# Designing a minibinder for a Bifidobacterium tsurumiense iron chaperone

Target, an iron chaperone from Bifidobacterium tsurumiense: MTENAVDAKLIEEYIAEQPEERQAILRKVHETIDAAIGQYTATMAYGMPTYRGRRNIIHFASQKHLLGIYPGSQAIVQFAEELKPYKTSKGAIQFPFDKPIPYELIGRIAKWGYGQQS

Starting binder: SKDEKAIEALEKILKILYSIDSKDFSEEEYKKAYYEVKDIYDNAKELSKELLDLILQVMYYIENALGGKADDDFDDFIEKAEDMYEELKESQ

The predicted pose of the binder on its target:
């Protein structure tokens, strides 16, 4: 299956360029989002791994001290109660690398965002 | 074409905006971002008034952030820029 292999390669190349100690976390982020959403195109929008359906659904980025998750403002409003423990902006969620990463929450946010495009 | 130039400008602007949104920028990083946005503005005078106004507002935001006066309008720039980007991509 060449389409999925190409998508995985772009994201794996991004992850391989990140500090080694983060790579396992970032791979699990990718696996979580991949499992949570159906049909998507993997791309490197704005320098970030991006999962695109009809429009961009969600991005992630490895920053110096935090994992950035960018699901768009509607997703942040939708999940506001569960996001209270985390620093957020209107369109971004910050998950510090030195704290547990809530993969299950990330997956639900991605799934919700995917569902909004159909 | 004008649409292709607008898409390129928006991609550059969104990359800068997401970088700012992703971390605390140093003074030097804000200065670099300011001049990158200014270069986009100066080289894209044929773009729509709406897009040029957005780029100018991003420059003002960065300039104010350098003066220690960051405000909450920043997230609106990302949403507006993405909406313009998606509309242009859909018309391609």
């Amino acid at each position: 299956m060449t389409e999925n292999a190409v998508d995985a390669k772009l994201i794996e190349e991004y992850i391989a360029e990140q500090p080694e100690e983060r790579q396992a976390i970032l791979r699990k982020v990718h696996e979580t989002i991949d499992a949570a959403i159906g049909q998507y195109t993997a791309t490197m929008a704005y320098g970030m791994p991006t999962y695109r359906g009809r429009r961009n659904i969600i991005h992630f980025a490895s920053q110096k001290h935090l994992l950035g998750i960018y699901p768009g403002s509607q997703a942040i409003v939708q999940f506001a109660e569960e996001l209270k423990p985390y620093k957020t902006s209107k369109g971004a969620i910050q998950f510090p690398f030195d704290k547990p990463i809530p993969y299950e929450l990330i997956g639900r946010i991605a799934k919700w965002g995917y569902g909004q495009q159909s | 074409s004008k649409d292709e130039k607008a898409i390129e400008a928006l991609e550059k602007i969104l990359k800068i905006l997401y970088s700012i949104d992703s971390k605390d920028f140093s003074e030097e990083e804000y200065k670099k971002a300011y001049y990158e946005v200014k270069d986009i503005y100066d080289n894209a005078k044929e773009l729509s008034k709406e897009l040029l106004d957005l780029i100018l507002q991003v420059m003002y935001y960065i300039e104010n952030a350098l003066g220690g006066k960051a405000d909450d309008d920043f997230d609106d720039f990302i949403e507006k820029a993405e909406d313009m980007y998606e509309e242009l991509k859909e018309s391609q």

All structures and outcomes here come from prediction, and no affinity is measured.

## Binder helices 1 and 4

What does Leu14→Thr/Glu86→Gln do to the starting binder? Leu14 rests against target Tyr46, while Glu86 forms a salt bridge with target Arg52 and packs against Arg55.

Result: The design underperforms the starting binder in silico, and no reliable binding arrangement emerges. Glutamine lacks the charge for a salt bridge and threonine offers less nonpolar surface than leucine, so either could be responsible. The starting binder remains the current lead.

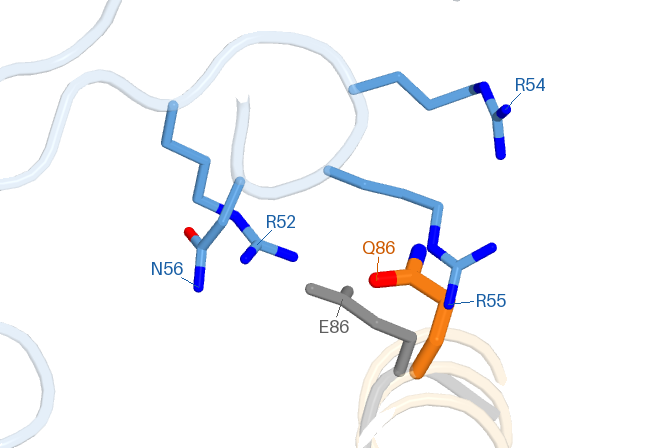
Glu86→Gln, overlaid on the earlier pose near target Arg52, Arg54, Arg55 and Asn56, with the old side chain gray, the new one orange and target residues blue. Dashes in these pictures mark polar contacts in a single prediction; only those that persist from model to model count as bonds in the text.

How does Asp21→His/Asp75→Thr compare? Asp21 hydrogen bonds to target Ser89. Asp75 lies against target Ser89 and Lys90 and bonds to the latter's backbone.

Result: This design matches the current lead in silico and is not adopted. His21 keeps the Ser89 bond and adds packing with target Tyr70 and Ala92, while Thr75 retains only packing with Lys90. Gains and losses may cancel.

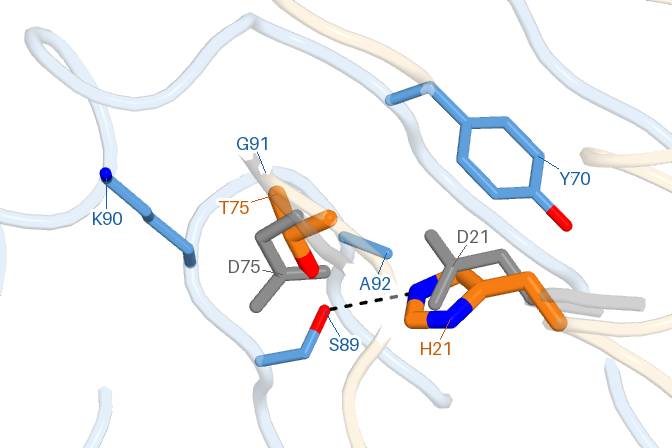
Asp21→His/Asp75→Thr with target Tyr70, Ser89, Lys90 and Ala92.

What happens with Glu82→Met? The glutamate, on helix 4, only grazes target Tyr46 and His59.

Result: In silico, it underperforms the current lead, and its placement on the target is uncertain. The old residue's faint contacts do not explain this.

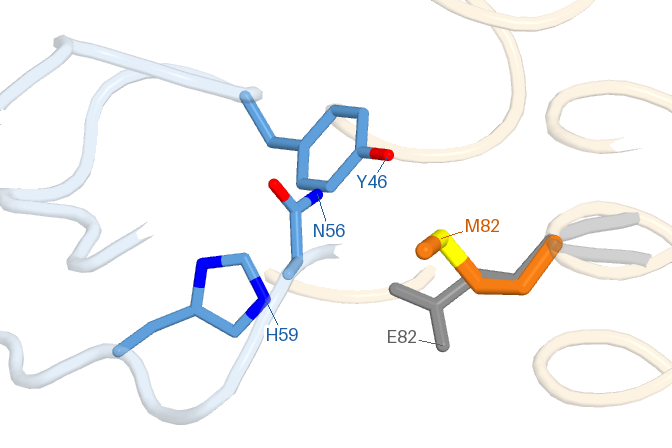
Glu82→Met, overlaid on the earlier pose near target Tyr46, Asn56 and His59.

How does Ser22→Leu/Asp75→Leu fare? Ser22, on helix 1, hydrogen bonds to target Gln63 and Tyr70, and Asp75 bonds to the backbone of target Lys90.

Result: The pair underperforms in silico, with no dependable model of the complex. Leucine's side chain cannot hydrogen bond and may crowd a space that suits serine, although the two effects cannot be separated.

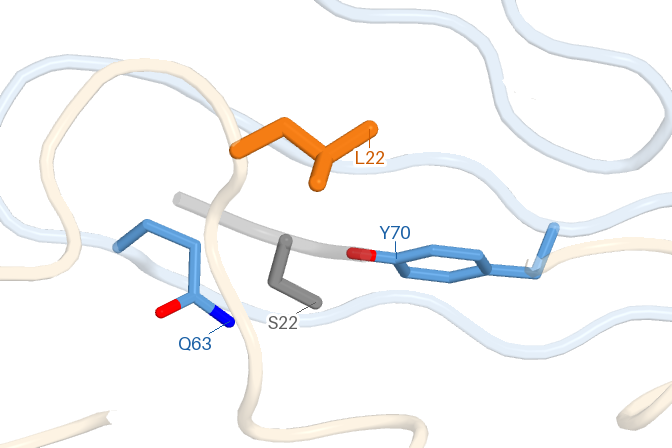
Ser22→Leu, overlaid on the earlier pose near target Gln63 and Tyr70.

What follows from Asp76→Pro/Glu79→Thr? Both original residues form salt bridges from helix 4 to target Lys90.

Result: The design underperforms the current lead in silico and finds no convincing position on the target. Lys90 loses both of these acidic partners, and proline, which lacks a backbone NH, may also distort the helix.

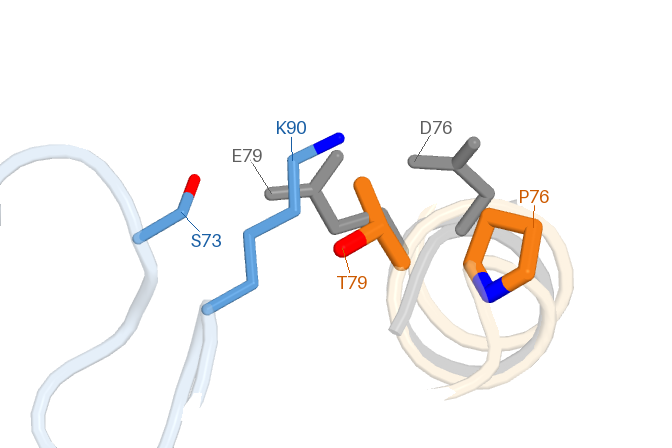
Asp76→Pro/Glu79→Thr, overlaid on the earlier pose near target Ser73 and Lys90.

What about Glu86→Asp, which keeps the charge on a shorter side chain? Glu86 pairs with target Arg52 and leans on Arg55.

Result: Aspartate underperforms glutamate in silico, leaving the binding geometry unresolved. Charge alone seems insufficient here, probably because the carboxylate needs glutamate's extra methylene to reach Arg52.

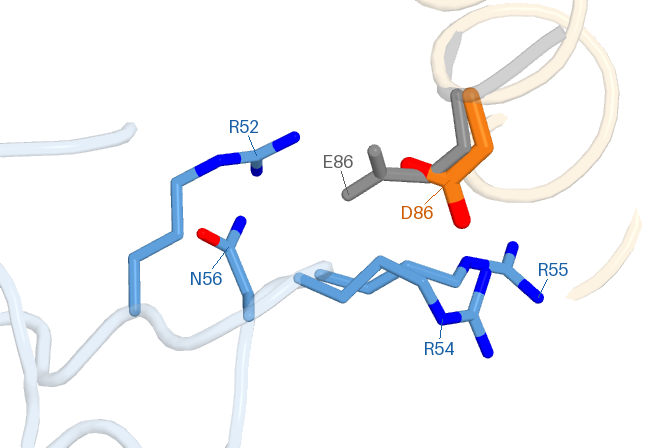
Glu86→Asp, overlaid on the earlier pose near target Arg52, Arg54, Arg55 and Asn56.

## The surface around target Tyr46

What is the effect of Tyr18→Phe? This helix 1 ring sits against target Tyr46, Met48 and Tyr70.

Result: The design is level with the current lead in silico, so tyrosine stays. Phenylalanine keeps the same packing partners, suggesting that the ring does the work and the hydroxyl adds little.

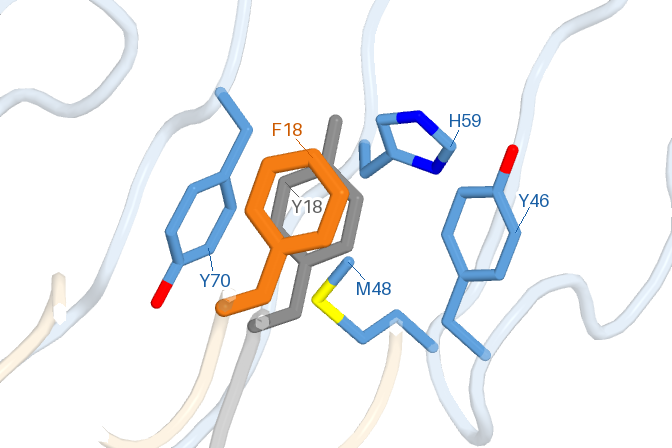
Tyr18→Phe with target Tyr46, Met48, His59 and Tyr70.

How does Glu11→Lys/Tyr18→Phe behave? Glu11, on helix 1, brushes target Tyr46, and Tyr18 packs into the neighboring aromatic patch.

Result: This combination underperforms in silico and yields no trustworthy complex. Since Phe18 alone is neutral, Lys11 is the likely cause. A long, positive side chain may fit poorly here, though glutamate's weak contact offers little evidence as to why.

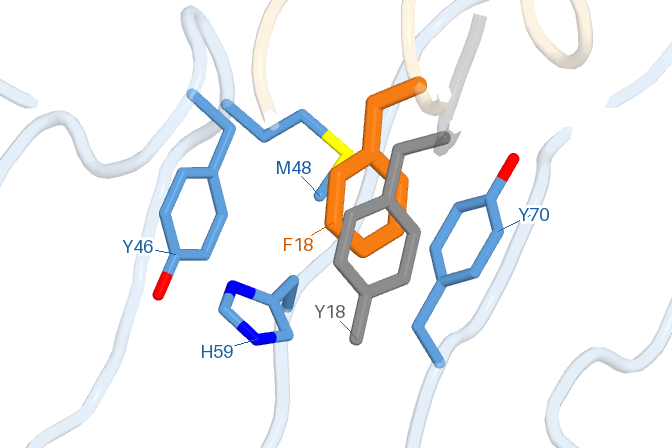
Tyr18→Phe with target Tyr46, Met48, His59 and Tyr70.

What does Glu11→Asp do? The original glutamate makes only a glancing contact with target Tyr46.

Result: It outperforms the current lead in silico by a wide margin and takes its place. Asp11 hydrogen bonds to the backbone of Tyr46 and packs against that residue. Binder Tyr85 also comes to rest on Tyr46, while binder Ser22 loses its bond to target Gln63. The shorter, less flexible side chain probably holds its carboxylate at a suitable distance from the target backbone.

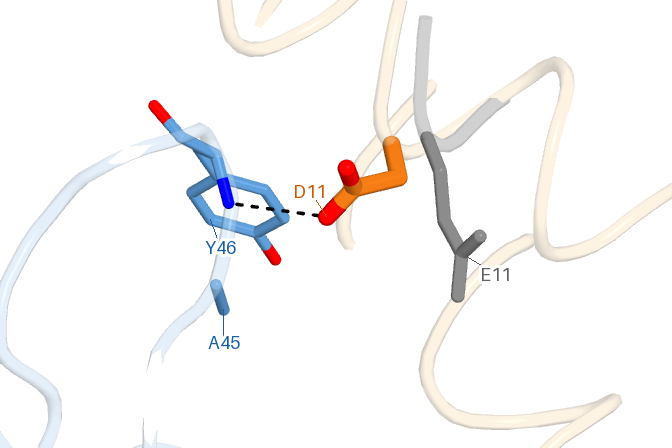
Glu11→Asp with target Ala45 and Tyr46.

How does Glu79→Phe/Tyr85→Leu compare? On helix 4, Glu79 forms a salt bridge with target Lys90, and Tyr85 packs against target Tyr46.

Result: The design underperforms heavily in silico, and the binder cannot be placed with confidence. It exchanges a charged partner of Lys90 for a bulky nonpolar ring and removes an aromatic neighbor of Tyr46. Either or both could matter.

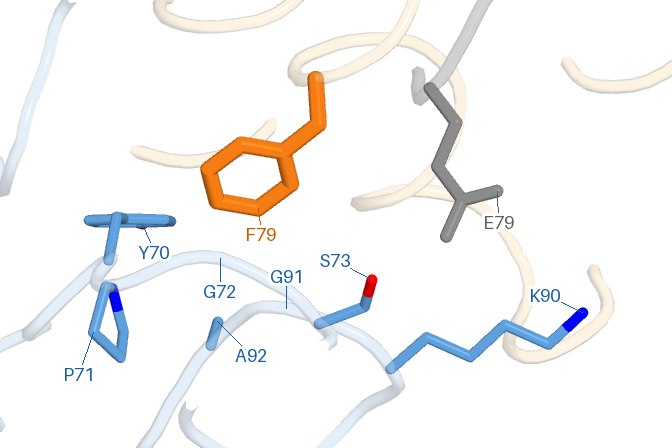
Glu79→Phe with target Tyr70, Ser73, Lys90 and Ala92.

## The loop after helix 1 and the flanking helices

What happens with Leu14→Gly/Lys23→Asn? Leu14 lies against target Tyr46, whereas Lys23, in the loop, has no lasting contact with the target.

Result: This design outperforms the current lead in silico, and both replacements carry forward. Asn23 hydrogen bonds to target Gln63 and the Lys64 backbone, and packs against Lys64. That lysine also gains a hydrogen bond from the backbone of binder Asp24 and a salt bridge with binder Glu29.

Gly14 hardly reaches Tyr46, and binder Asp11 keeps its bond there but loses its packing, while binder Glu82 now packs against that tyrosine. A neutral amide may suit the vicinity of Lys64 better than another positive charge, but neither replacement is tested alone.

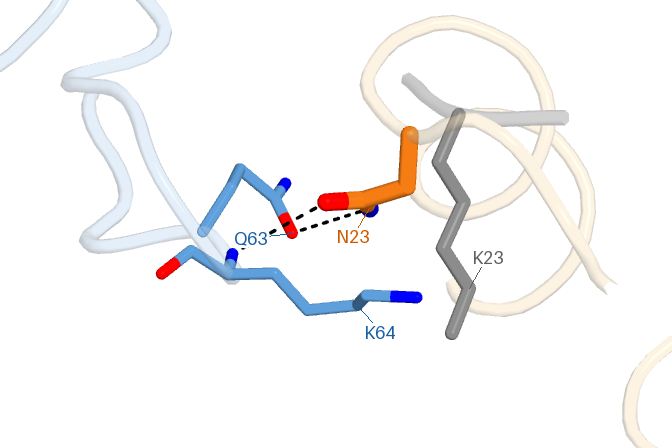
Lys23→Asn with target Gln63 and Lys64.

What comes of Asp11→Tyr/Lys15→Arg? Asp11 bonds to the backbone of target Tyr46, and Lys15 packs against the same residue.

Result: In silico, the pair underperforms the current lead by a large margin. Yet Tyr11 packs against target Ala45 and Tyr46 and bonds to the Gly47 backbone, Arg15 still rests on Tyr46, and binder Glu86 gains a bond to target Asn56. Losing aspartate's backbone bond may outweigh these contacts, although arginine could share the blame.

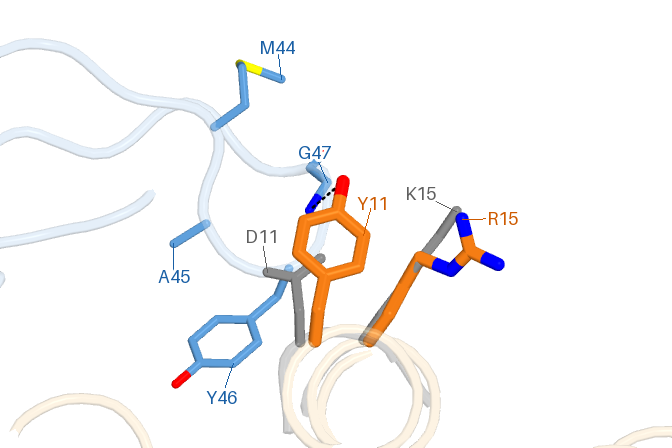
Asp11→Tyr/Lys15→Arg with target Met44, Ala45, Tyr46 and Gly47.

How does Tyr85→Leu fare by itself? The original ring packs against target Tyr46 from helix 4.

Result: Leucine underperforms tyrosine in silico. It still touches Tyr46, but binder Asp24 loses its bond to target Lys64, and binder Glu79 loses its bond to target Ser73 and its packing with Lys90. Binder Lys89 also approaches the like-charged target Arg52. The larger ring may help set the angle at which the binder sits.

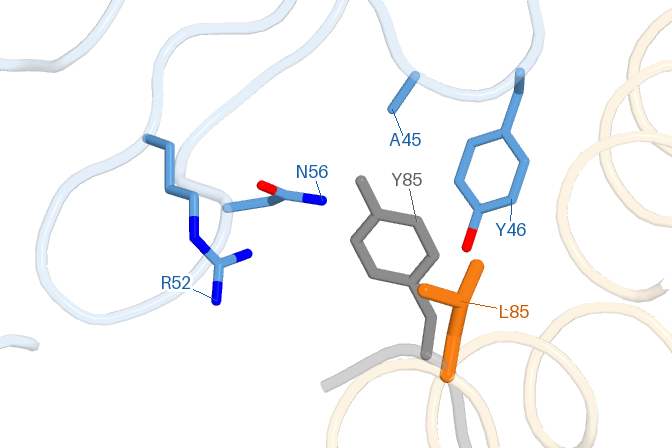
Tyr85→Leu with target Ala45, Tyr46, Arg52 and Asn56.

What does Ser22→Gly do? The serine packs against target Gln63 and hydrogen bonds to target Tyr70.

Result: The design underperforms the current lead in silico. Gly22 merely skims target Leu66 and Gln94. Binder Asn23 loses its Gln63 bond and Lys64 packing, and binder Glu79 no longer packs on target Lys90. Serine's small polar side chain probably both anchors the end of helix 1 and positions the loop.

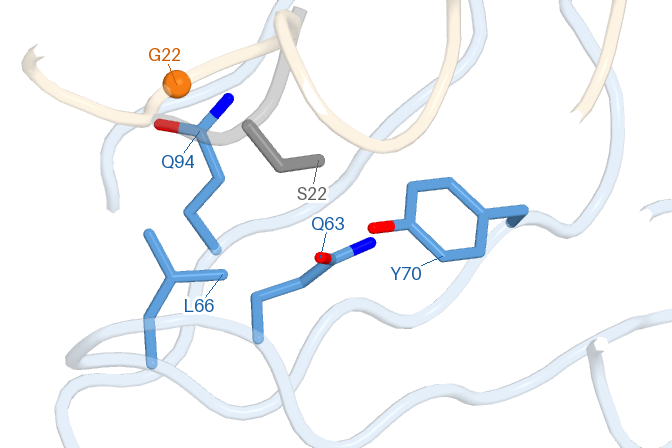
Ser22→Gly with target Gln63, Leu66, Tyr70 and Gln94.

What about Ser22→Gly/Glu82→Lys? Ser22 contacts target Gln63 and Tyr70, while Glu82 now hydrogen bonds to target Tyr46 and His59 and packs against Tyr46.

Result: This one underperforms severely in silico. Gly22 has only faint contacts, and Lys82 keeps the packing without the hydrogen bonds. Binder Glu29 loses its salt bridge to target Lys64, and binder Glu79 its links to target Ser73 and Lys90. The drop exceeds that for Gly22 alone, so lysine probably adds harm, perhaps by placing positive charge near the target's arginines.

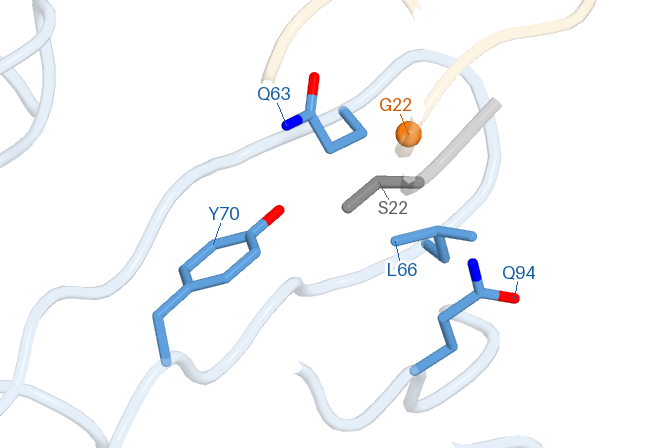
Ser22→Gly with target Gln63, Leu66, Tyr70 and Gln94.

## The edges of the Tyr46 patch

How does Lys15→Tyr compare? The lysine lies along target Tyr46 from helix 1.

Result: It ties with the current lead in silico and is not kept. Tyr15 preserves the packing, and binder Tyr85 gains contact with target Ala45. Either a lysine's hydrocarbon stem or a ring seems able to supply the surface needed.

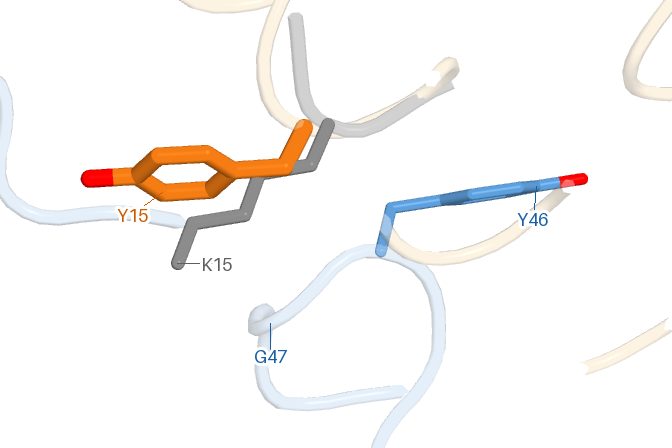
Lys15→Tyr with target Tyr46 and Gly47.

What is the effect of Ala81→Val/Glu82→Ile? Ala81 scarcely meets target Tyr46, while Glu82 packs against it and bonds to both it and target His59.

Result: The pair outperforms the current lead in silico and replaces it. Val81 packs against Tyr46, whereas Ile82 only brushes Tyr46 and target Arg55. Binder Lys15 adds contact with target Gly47, but binder Asp76 loses its salt bridge to target Lys90 and binder Glu79 its bond to target Ser73. Closer nonpolar packing may outweigh the polar losses, though the credit cannot be divided between the replacements.

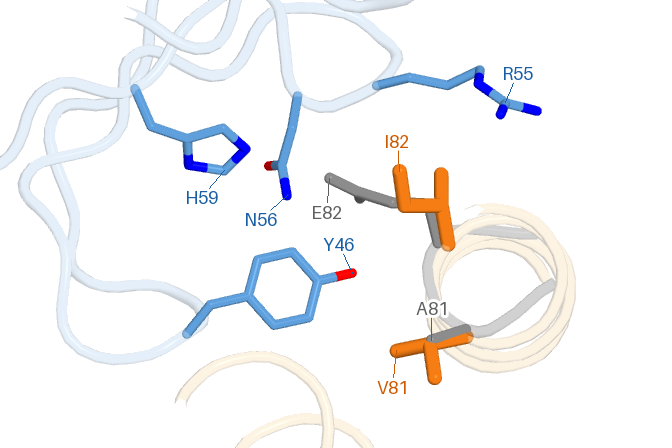
Ala81→Val/Glu82→Ile with target Tyr46, Arg55, Asn56 and His59.

What happens with Lys15→Tyr/Asp21→Lys? Lys15 packs against target Tyr46 and Gly47, and Asp21 hydrogen bonds to target Ser89.

Result: In silico the design is on a par with the current lead, which stays. Tyr15 keeps only the Tyr46 packing, and Lys21 makes fleeting contact with target Ser89 and Gln94. The bond to Ser89 therefore appears dispensable.

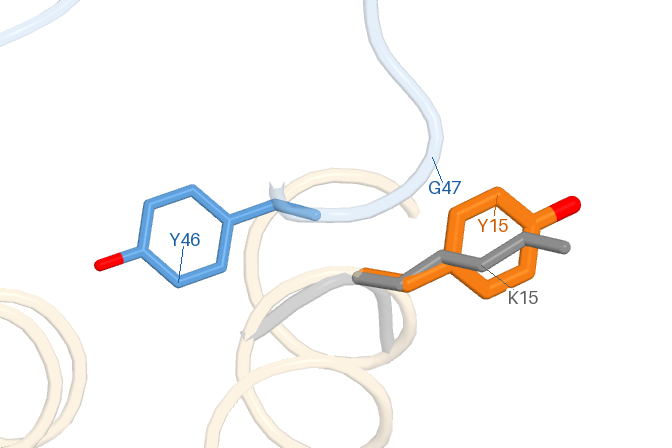
Lys15→Tyr with target Tyr46 and Gly47.

How does Leu10→Phe/Glu86→Phe fare? Leu10 lightly touches target Tyr46. Glu86 forms a salt bridge with target Arg52, packs against Arg55, and bonds to the side chain and backbone of Asn56.

Result: The design underperforms the current lead sharply in silico, with no credible binding arrangement. Phenylalanine can make none of glutamate's polar links, consistent with the earlier setbacks at position 86, although Phe10 may also crowd its surroundings.

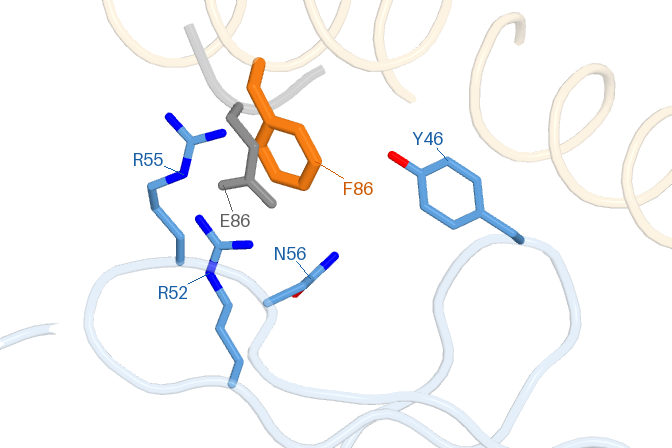
Glu86→Phe, overlaid on the earlier pose near target Tyr46, Arg52, Arg55 and Asn56.

## What the target wants from a binder

The best design carries Glu11→Asp/Leu14→Gly/Lys23→Asn/Ala81→Val/Glu82→Ile. It far outperforms the starting binder in silico, and its interface is predicted with confidence.

Its sequence: SKDEKAIEALDKIGKILYSIDSNDFSEEEYKKAYYEVKDIYDNAKELSKELLDLILQVMYYIENALGGKADDDFDDFIEKVIDMYEELKESQ

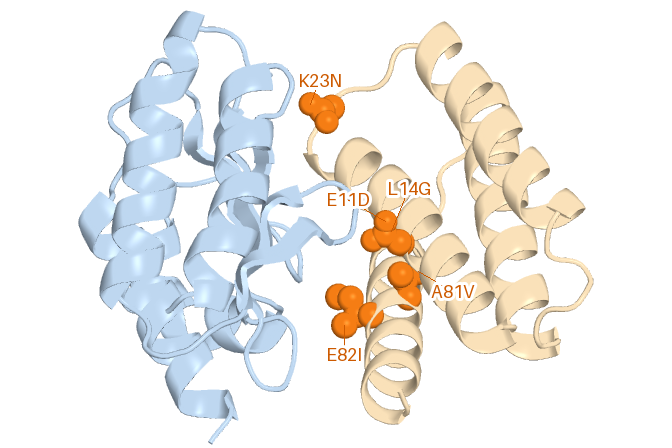
The whole final complex, with the target pale blue, the binder pale orange and the side chains that differ from the start as orange spheres.

The predictions favor surrounding target Tyr46 from binder helices 1 and 4. A short acidic residue at binder position 11 bonds to its backbone, the clearest gain from a single replacement. Aromatic rings suit binder positions 18 and 85, and a small branched side chain at 81 adds packing, though valine is tested only alongside Ile82. Binder positions 15 and 21 accept some variety.

Around that core, the predictions favor polar groups of suitable reach: binder Ser22 for target Tyr70, binder Asn23 for target Gln63 and Lys64, binder Glu29 for Lys64, and a full-length glutamate at binder position 86 for target Arg52 and Asn56. Binder Asp75 and Glu79 rest against target Lys90.

The computed outcomes argue against shortening Glu86, removing the Ser22 side chain, exchanging Tyr85 for leucine, or putting methionine at binder position 82. Evidence from paired replacements also discourages lysine at binder positions 11 and 82 and, less firmly, bulky rings at 11, 79 and 86 or proline within helix 4.